Biochemist: The target is a Persicobacter FeS cluster biogenesis domain-containing protein: MEPIKITEKAVAFIKEAFESKKVPEGYVLRVGAKGGGCSGVNTYLGFDKIKEDDKEFVIEGLQVVVQKKEMMFLIGKKLDYVEEGELKGFVFE

The starting nanobody, numbered sequentially like the target, is: QVQLVETGGGLVQAGGSLRLSCVASGGTSIINAAGWFRQAPGKERDFVAGINLRSGTIYYQDSVKGRFTISRDNAKNTVYLQMNSLKPEDTAVYYCKALPGGDGRGRLGVFVWGRGTLVTVSS

The predicted pose of the binder on its target:
């Protein structure tokens, strides 16, 4: 069961980032979220090592980890990559 | 965790001008890209203007070219939208959207939104 959707476009850019940033072997995609009180949920996207309290997923061919306690803040979100004029980057929707 | 706050909205007569500011605070991130979007009542949020802060490249939606100017002050972590020759159809809530810069390795930048500032252009 996947905690989030990841679009094909986002997958492509994540793979490109993995290569271009020379990410060390053993690192996978970490998706995170923490409750932010009044300001809402704070999200994280990055490459990291797998940790013991992680849940592991394969989403569109990507190996993804999420801390168990953060799963509830991510369910139903979609990770996309947008290109709107000069605004190019990842977005959680 | 970068937070964006828009200011400078208000009521203005057609033909007038307003300058919007988007101040980024929190975290250690430098902003790599920023832009302005707007949402008129009953409509979807539309792109207005964007700037790649690393290259300096700017893009405007056709309907605002020549009237709006996006700019930045890196020392203040602020992005501006100068709006001239305003028309009633420019009435909307204006949102800042920004991409925080990298923190070295590992972290991928994810766009953040401001809360918006209302611009009302009366005829």

Structural biologist: All structures and binding changes here are predictions, not measurements.

Biochemist: Does G106D/L108R/V110L in CDR3 improve predicted binding?

Structural biologist: No, it falls sharply. In the starting reference, G106 and L108 form backbone hydrogen bonds with target F47 and L45, while L108 and V110 share a hydrophobic patch around target L45 and F90. Charge may suit that patch poorly, but the variant has no reliable pose to inspect.

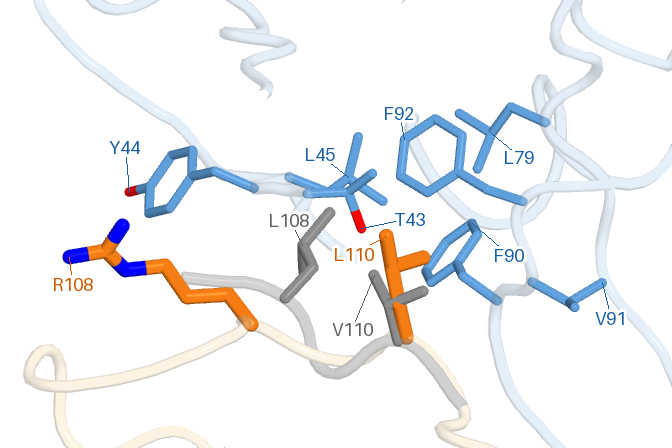
V110L and L108R overlaid on the earlier pose near target L45, F90 and F92, with old side chains gray, new ones orange and target residues blue. These views use one predicted model apiece and draw its polar contacts as dashes; only those that persist from model to model count as bonds in the text.

Biochemist: Which way does predicted affinity move with G106R/L108G/F111P?

Structural biologist: Far downward. Binder F111 normally lies against target V82, L87, K88 and G89, and its backbone hydrogen-bonds to F90. Proline lacks both the aromatic ring and the amide hydrogen, and glycine at 108 removes another hydrophobic side chain. Either could matter, though the pose is too uncertain to tell.

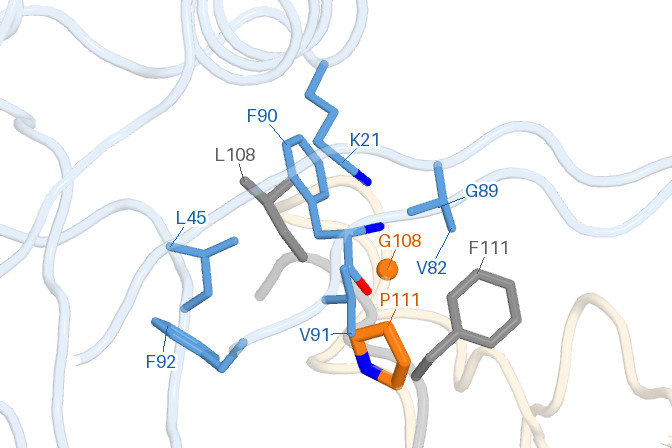
F111P and L108G overlaid on the earlier pose near target L45, V82 and F90.

Biochemist: Would A34M/G50Y/L108V count as affinity maturation?

Structural biologist: No, predicted affinity erodes badly, with no dependable pose. A34 in CDR1 and G50 in CDR2 only graze target L87, so larger residues might crowd that spot. Valine at 108 stays hydrophobic but may not reach as far as leucine.

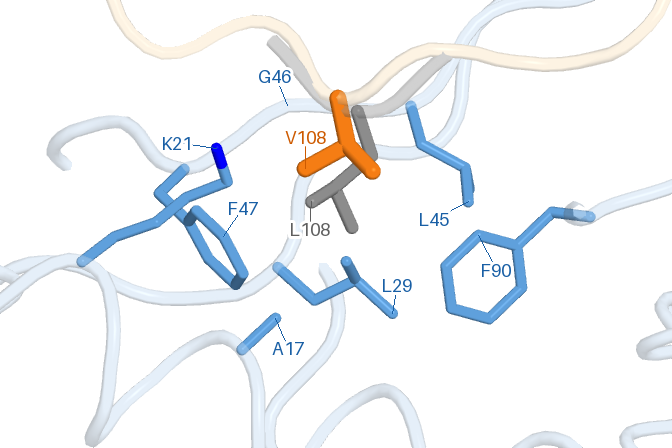
L108V beside target K21, L45, F47 and F90.

Biochemist: What does Y59L/V110P do to binding strength?

Structural biologist: Predicted strength drops steeply. In the reference, CDR2's Y59 rests on target G85, and V110 on the strand residues L45, F90, V91 and F92. Proline could distort CDR3 there, but without a trustworthy pose that is conjecture.

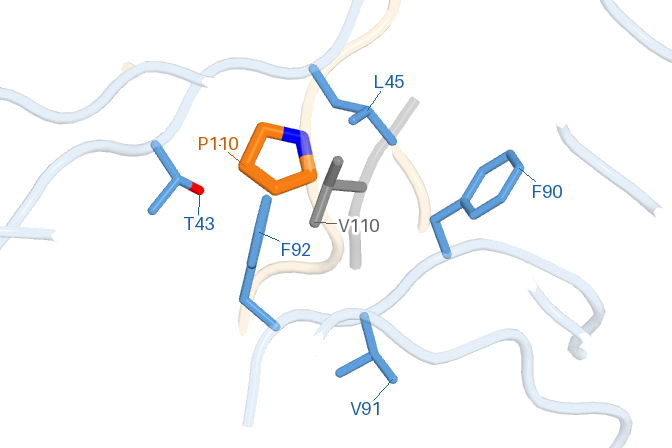
V110P overlaid on the earlier pose near target L45, F90, V91 and F92.

Biochemist: Would you expect I58S/Y59L/L108W to loosen the binder's hold?

Structural biologist: Yes, considerably in the model. Binder 58 loses a faint contact with target E86, and L59 still meets G85. W108 keeps leucine's backbone bond and hydrophobic partners but trades target K21 for A17. Binder Q3 even gains a hydrogen bond to target S39, so the contacts don't readily explain the loss.

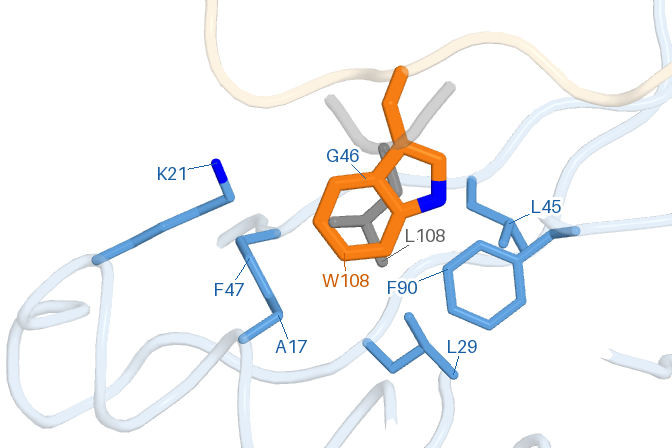
L108W among target A17, K21, L45, F47 and F90.

Biochemist: Does G50A/R107G/G109L make it bind better?

Structural biologist: No, predicted binding is much worse. L109 gains a backbone hydrogen bond to target F90, but glycine at 107 gives up arginine's packing against target Y44, and A50 has no lasting contact. Binder framework residues F37 and F47 also lose target E84 and L87, respectively. Those losses plausibly outweigh the new bond.

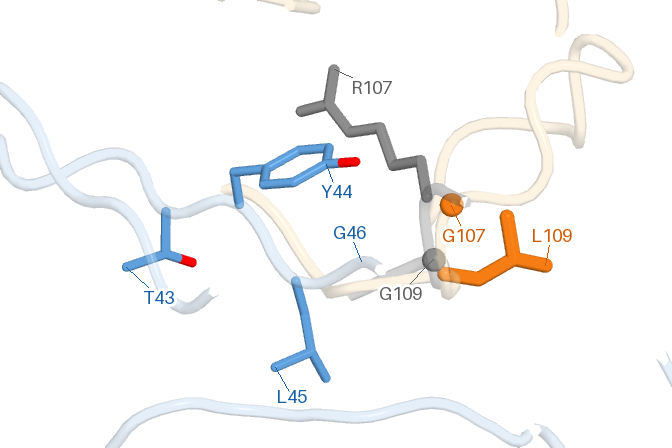
R107G and G109L near target T43, Y44, L45 and G46.

Biochemist: Where does affinity go with A33S/G106Y?

Structural biologist: Upward in the prediction, and this becomes the reference. Y106 keeps glycine's backbone bond to target F47 and adds a ring that nestles against V23, P24, Y27 and F47. Binder R107 gains a backbone hydrogen bond with target K21. S33, like alanine, just brushes target E86 and L87. Covering that hydrophobic surface with tyrosine is the likelier cause, though neither mutation appears alone.

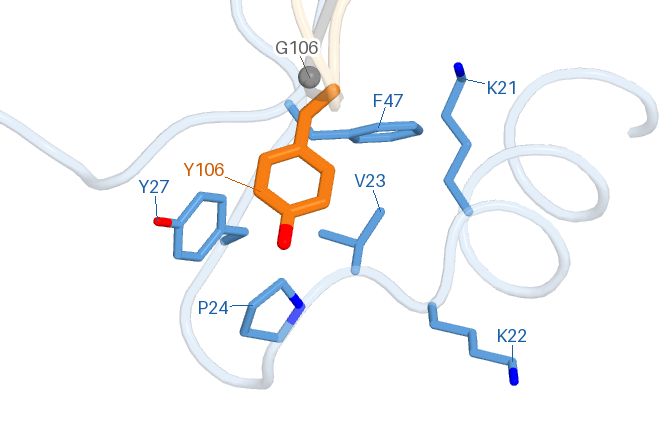
G106Y beside target V23, P24, Y27 and F47.

Biochemist: Is A34P/G50F an affinity-maturing change?

Structural biologist: No, computed affinity falls far below the reference, and the pose is unresolved. Both small residues sit at the fringe of target L87. Proline may strain the binder's backbone, and phenylalanine may not fit where glycine does.

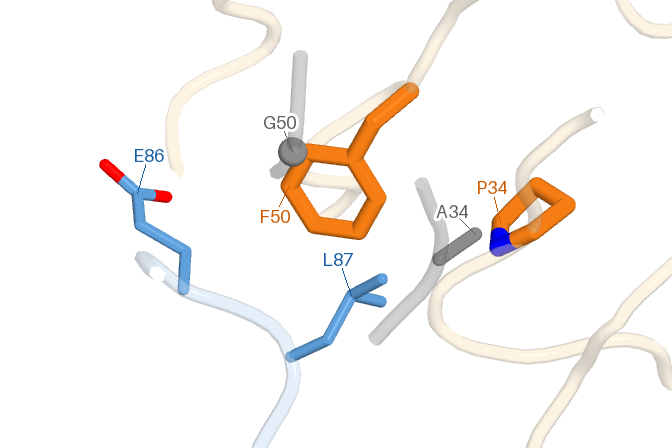
G50F and A34P near target E86 and L87.

Biochemist: How does G35M/T57K affect binding strength?

Structural biologist: It decreases greatly in the model. CDR1's M35 presses on target L87, which glycine only skims, while CDR2's K57 meets E86 as threonine does, without forming a salt bridge. New hydrogen bonds appear elsewhere, but binder F37 loses target E84 and L87, and Y59 loses G85. Methionine may be displacing an existing partner of L87.

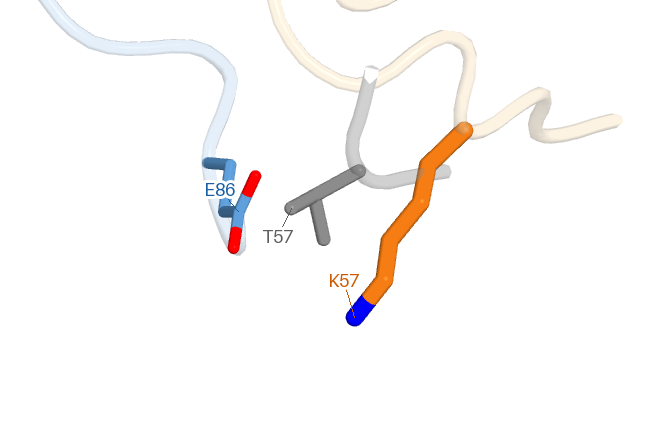
T57K next to target E86.

Biochemist: Should A34P/L108M loosen the hold?

Structural biologist: Yes, the predicted hold is far weaker. P34 stays marginal to target L87. M108 keeps the backbone bond and hydrophobic partners, exchanging target K21 for A17 and G46. Elsewhere, binder Y59 replaces T57 against target E86, and the salt bridge from binder K97 to target E84 disappears. That could be costly, but I can't assign it to either mutation.

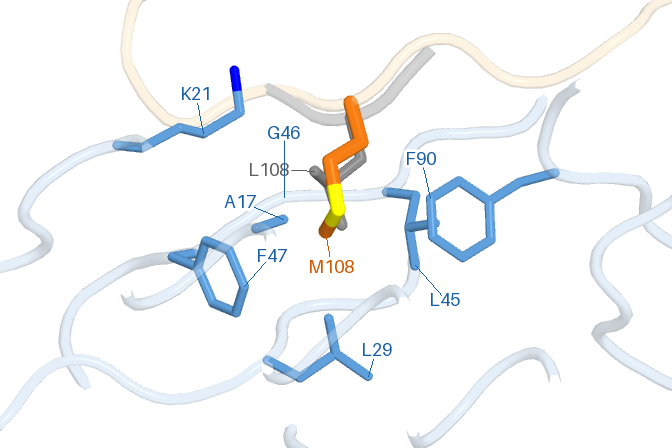
L108M among target A17, L45, G46, F47 and F90.

Biochemist: Is binding any better with N32D/Y59D/G109P?

Structural biologist: Yes, predicted binding goes up, and all three mutations enter the reference. The contacts don't show why. CDR1 position 32 has no stable target contact before or after, D59 retreats from tyrosine's packing on target G85 to a light touch, and P109 skims target F90 as glycine does. Proline might stiffen CDR3 in a useful shape.

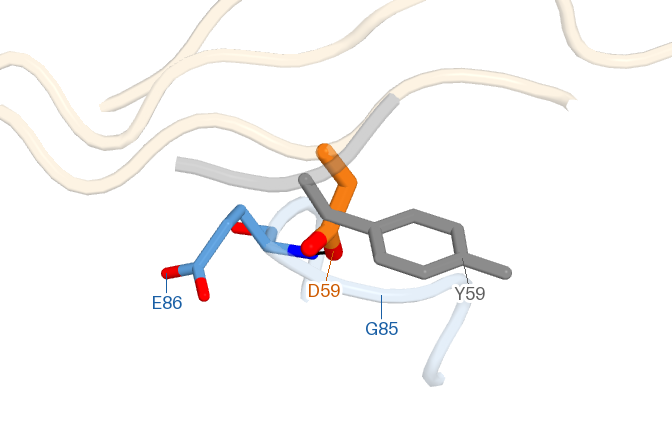
Y59D near target G85 and E86.

Biochemist: In which direction does A34F/P109S/V110L move affinity?

Structural biologist: Downward, by the prediction. F34 and S109 remain peripheral to target L87 and F90. L110 keeps target L45, F90 and V91, but leaves F92 and picks up T43 and Y44. Valine may fit better, or losing proline's rigidity may hurt; this variant can't separate the causes.

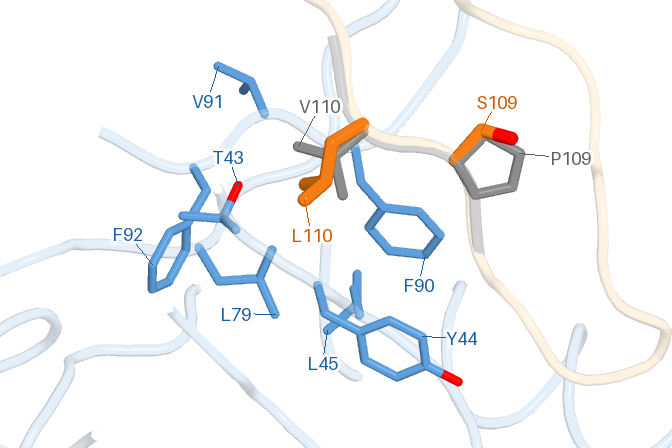
V110L and P109S near target T43, Y44, L45, F90 and F92.

Biochemist: Would S33N/Y106K/V110R mature the affinity?

Structural biologist: No, modelled affinity erodes severely. N33 gains packing and a hydrogen bond to the target's K88 backbone. But K106 retains only target Y27 and the F47 backbone bond, and R110 hydrogen-bonds to target T43 while abandoning L45 and V91. Binder R105 and R107 lose their bonds with target K21 too. The new polar contacts apparently cannot repay these losses.

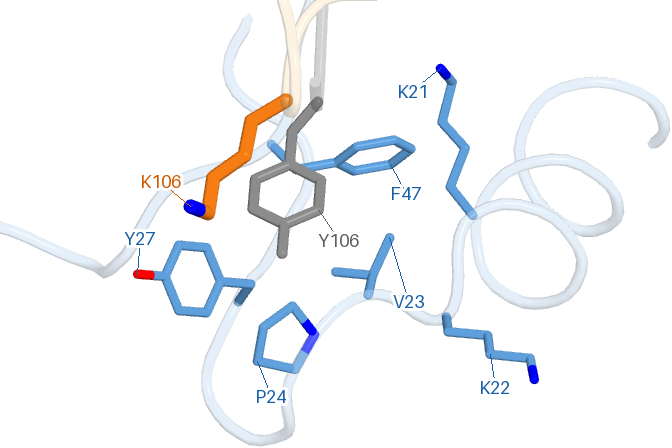
Y106K beside target V23, P24, Y27 and F47.

Biochemist: What is the impact of D103P on binding strength?

Structural biologist: Predicted strength increases, making this the reference. Neither residue at this CDR3 position has a steady target contact, so the effect is presumably indirect, through loop shape or removal of a charge. Binder S33 now sits against target L87 and hydrogen-bonds to the K88 backbone, although F37 loses target E84 and R105 loses its bond with target K21.

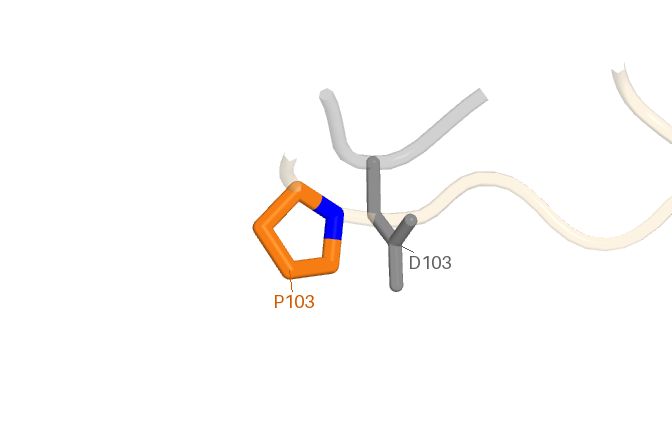
D103P, with no target residue close enough to draw.

Biochemist: Do you expect N52Y to loosen the hold?

Structural biologist: Yes, the computed hold loosens greatly. CDR2's N52 lies against target E86, whereas tyrosine shifts to L87. Binder S33 loses its L87 contact and K88 bond, and V110 loses target V91, despite new hydrogen bonds from binder S55 and P109. This lone mutation suggests the ring disturbs the fit around L87.

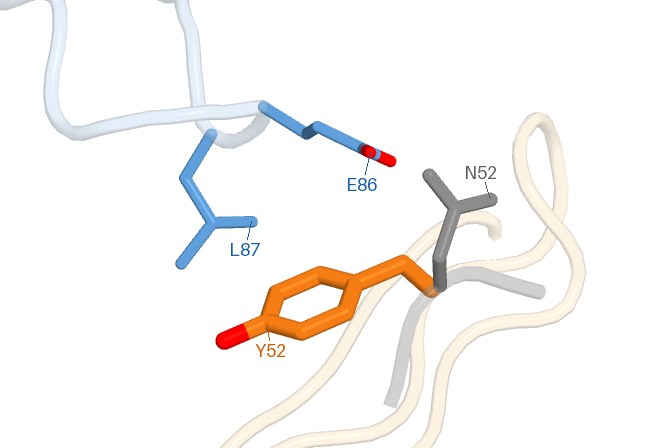
N52Y near target E86 and L87, with the old binder overlaid on the new pose.

Biochemist: Does L108K give better binding?

Structural biologist: No, it is predicted to bind worse. Lysine keeps the backbone bond to target L45 and touches A17, L45 and F90, but loses target F47 and brings a positive charge close to K21. Binder R107's bond with K21 also goes. Repulsion and poorer hydrophobic packing probably both contribute.

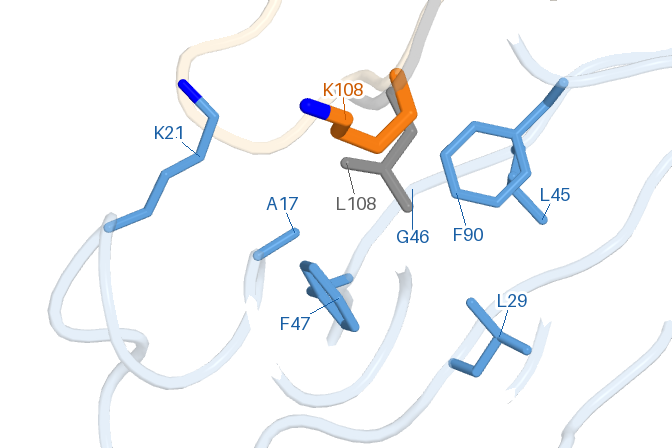
L108K among target A17, K21, L45, F47 and F90.

Biochemist: Which design is best overall?

Structural biologist: The one carrying N32D/A33S/Y59D/D103P/Y106 in place of glycine, together with G109P. It is predicted to bind far better than the start, with a confidently modelled interface: QVQLVETGGGLVQAGGSLRLSCVASGGTSIIDSAGWFRQAPGKERDFVAGINLRSGTIDYQDSVKGRFTISRDNAKNTVYLQMNSLKPEDTAVYYCKALPGGPGRYRLPVFVWGRGTLVTVSS

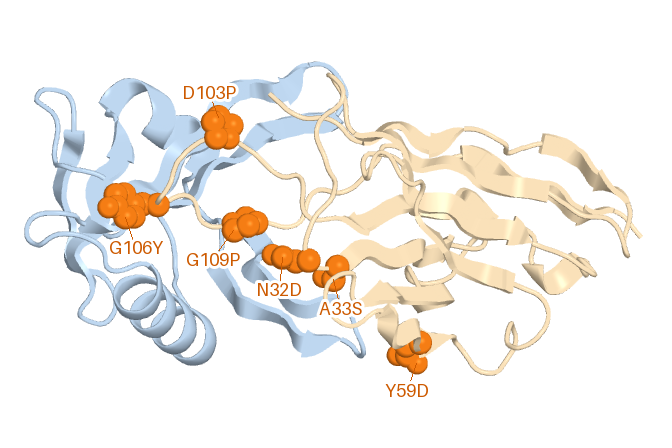
The final complex, with the target pale blue, the binder pale orange and side chains that differ from the start as orange spheres.

Biochemist: What does this target want from a binder?

Structural biologist: The predictions favor a CDR3 that hydrogen-bonds through its backbone to target F47, L45 and F90 and covers the adjoining hydrophobic surface. That means tyrosine at binder 106 against target V23, P24 and Y27, leucine at 108 between L45, F47 and F90, valine at 110 reaching F92, and phenylalanine at 111 by V82 and L87. Binder R107 covers target Y44, and K97 pairs with target E84. Proline is favored at 103 and possibly 109, but appears only in poorer variants at 34, 110 and 111.

Around target E86 and L87, the predictions favor compact binder residues, S33, A34, G35, G50 and N52, alongside framework F37 and F47. They argue against added bulk there and against charge at 106, 108 or 110. Most of this rests on combined mutations; only D103P, N52Y and L108K stand alone.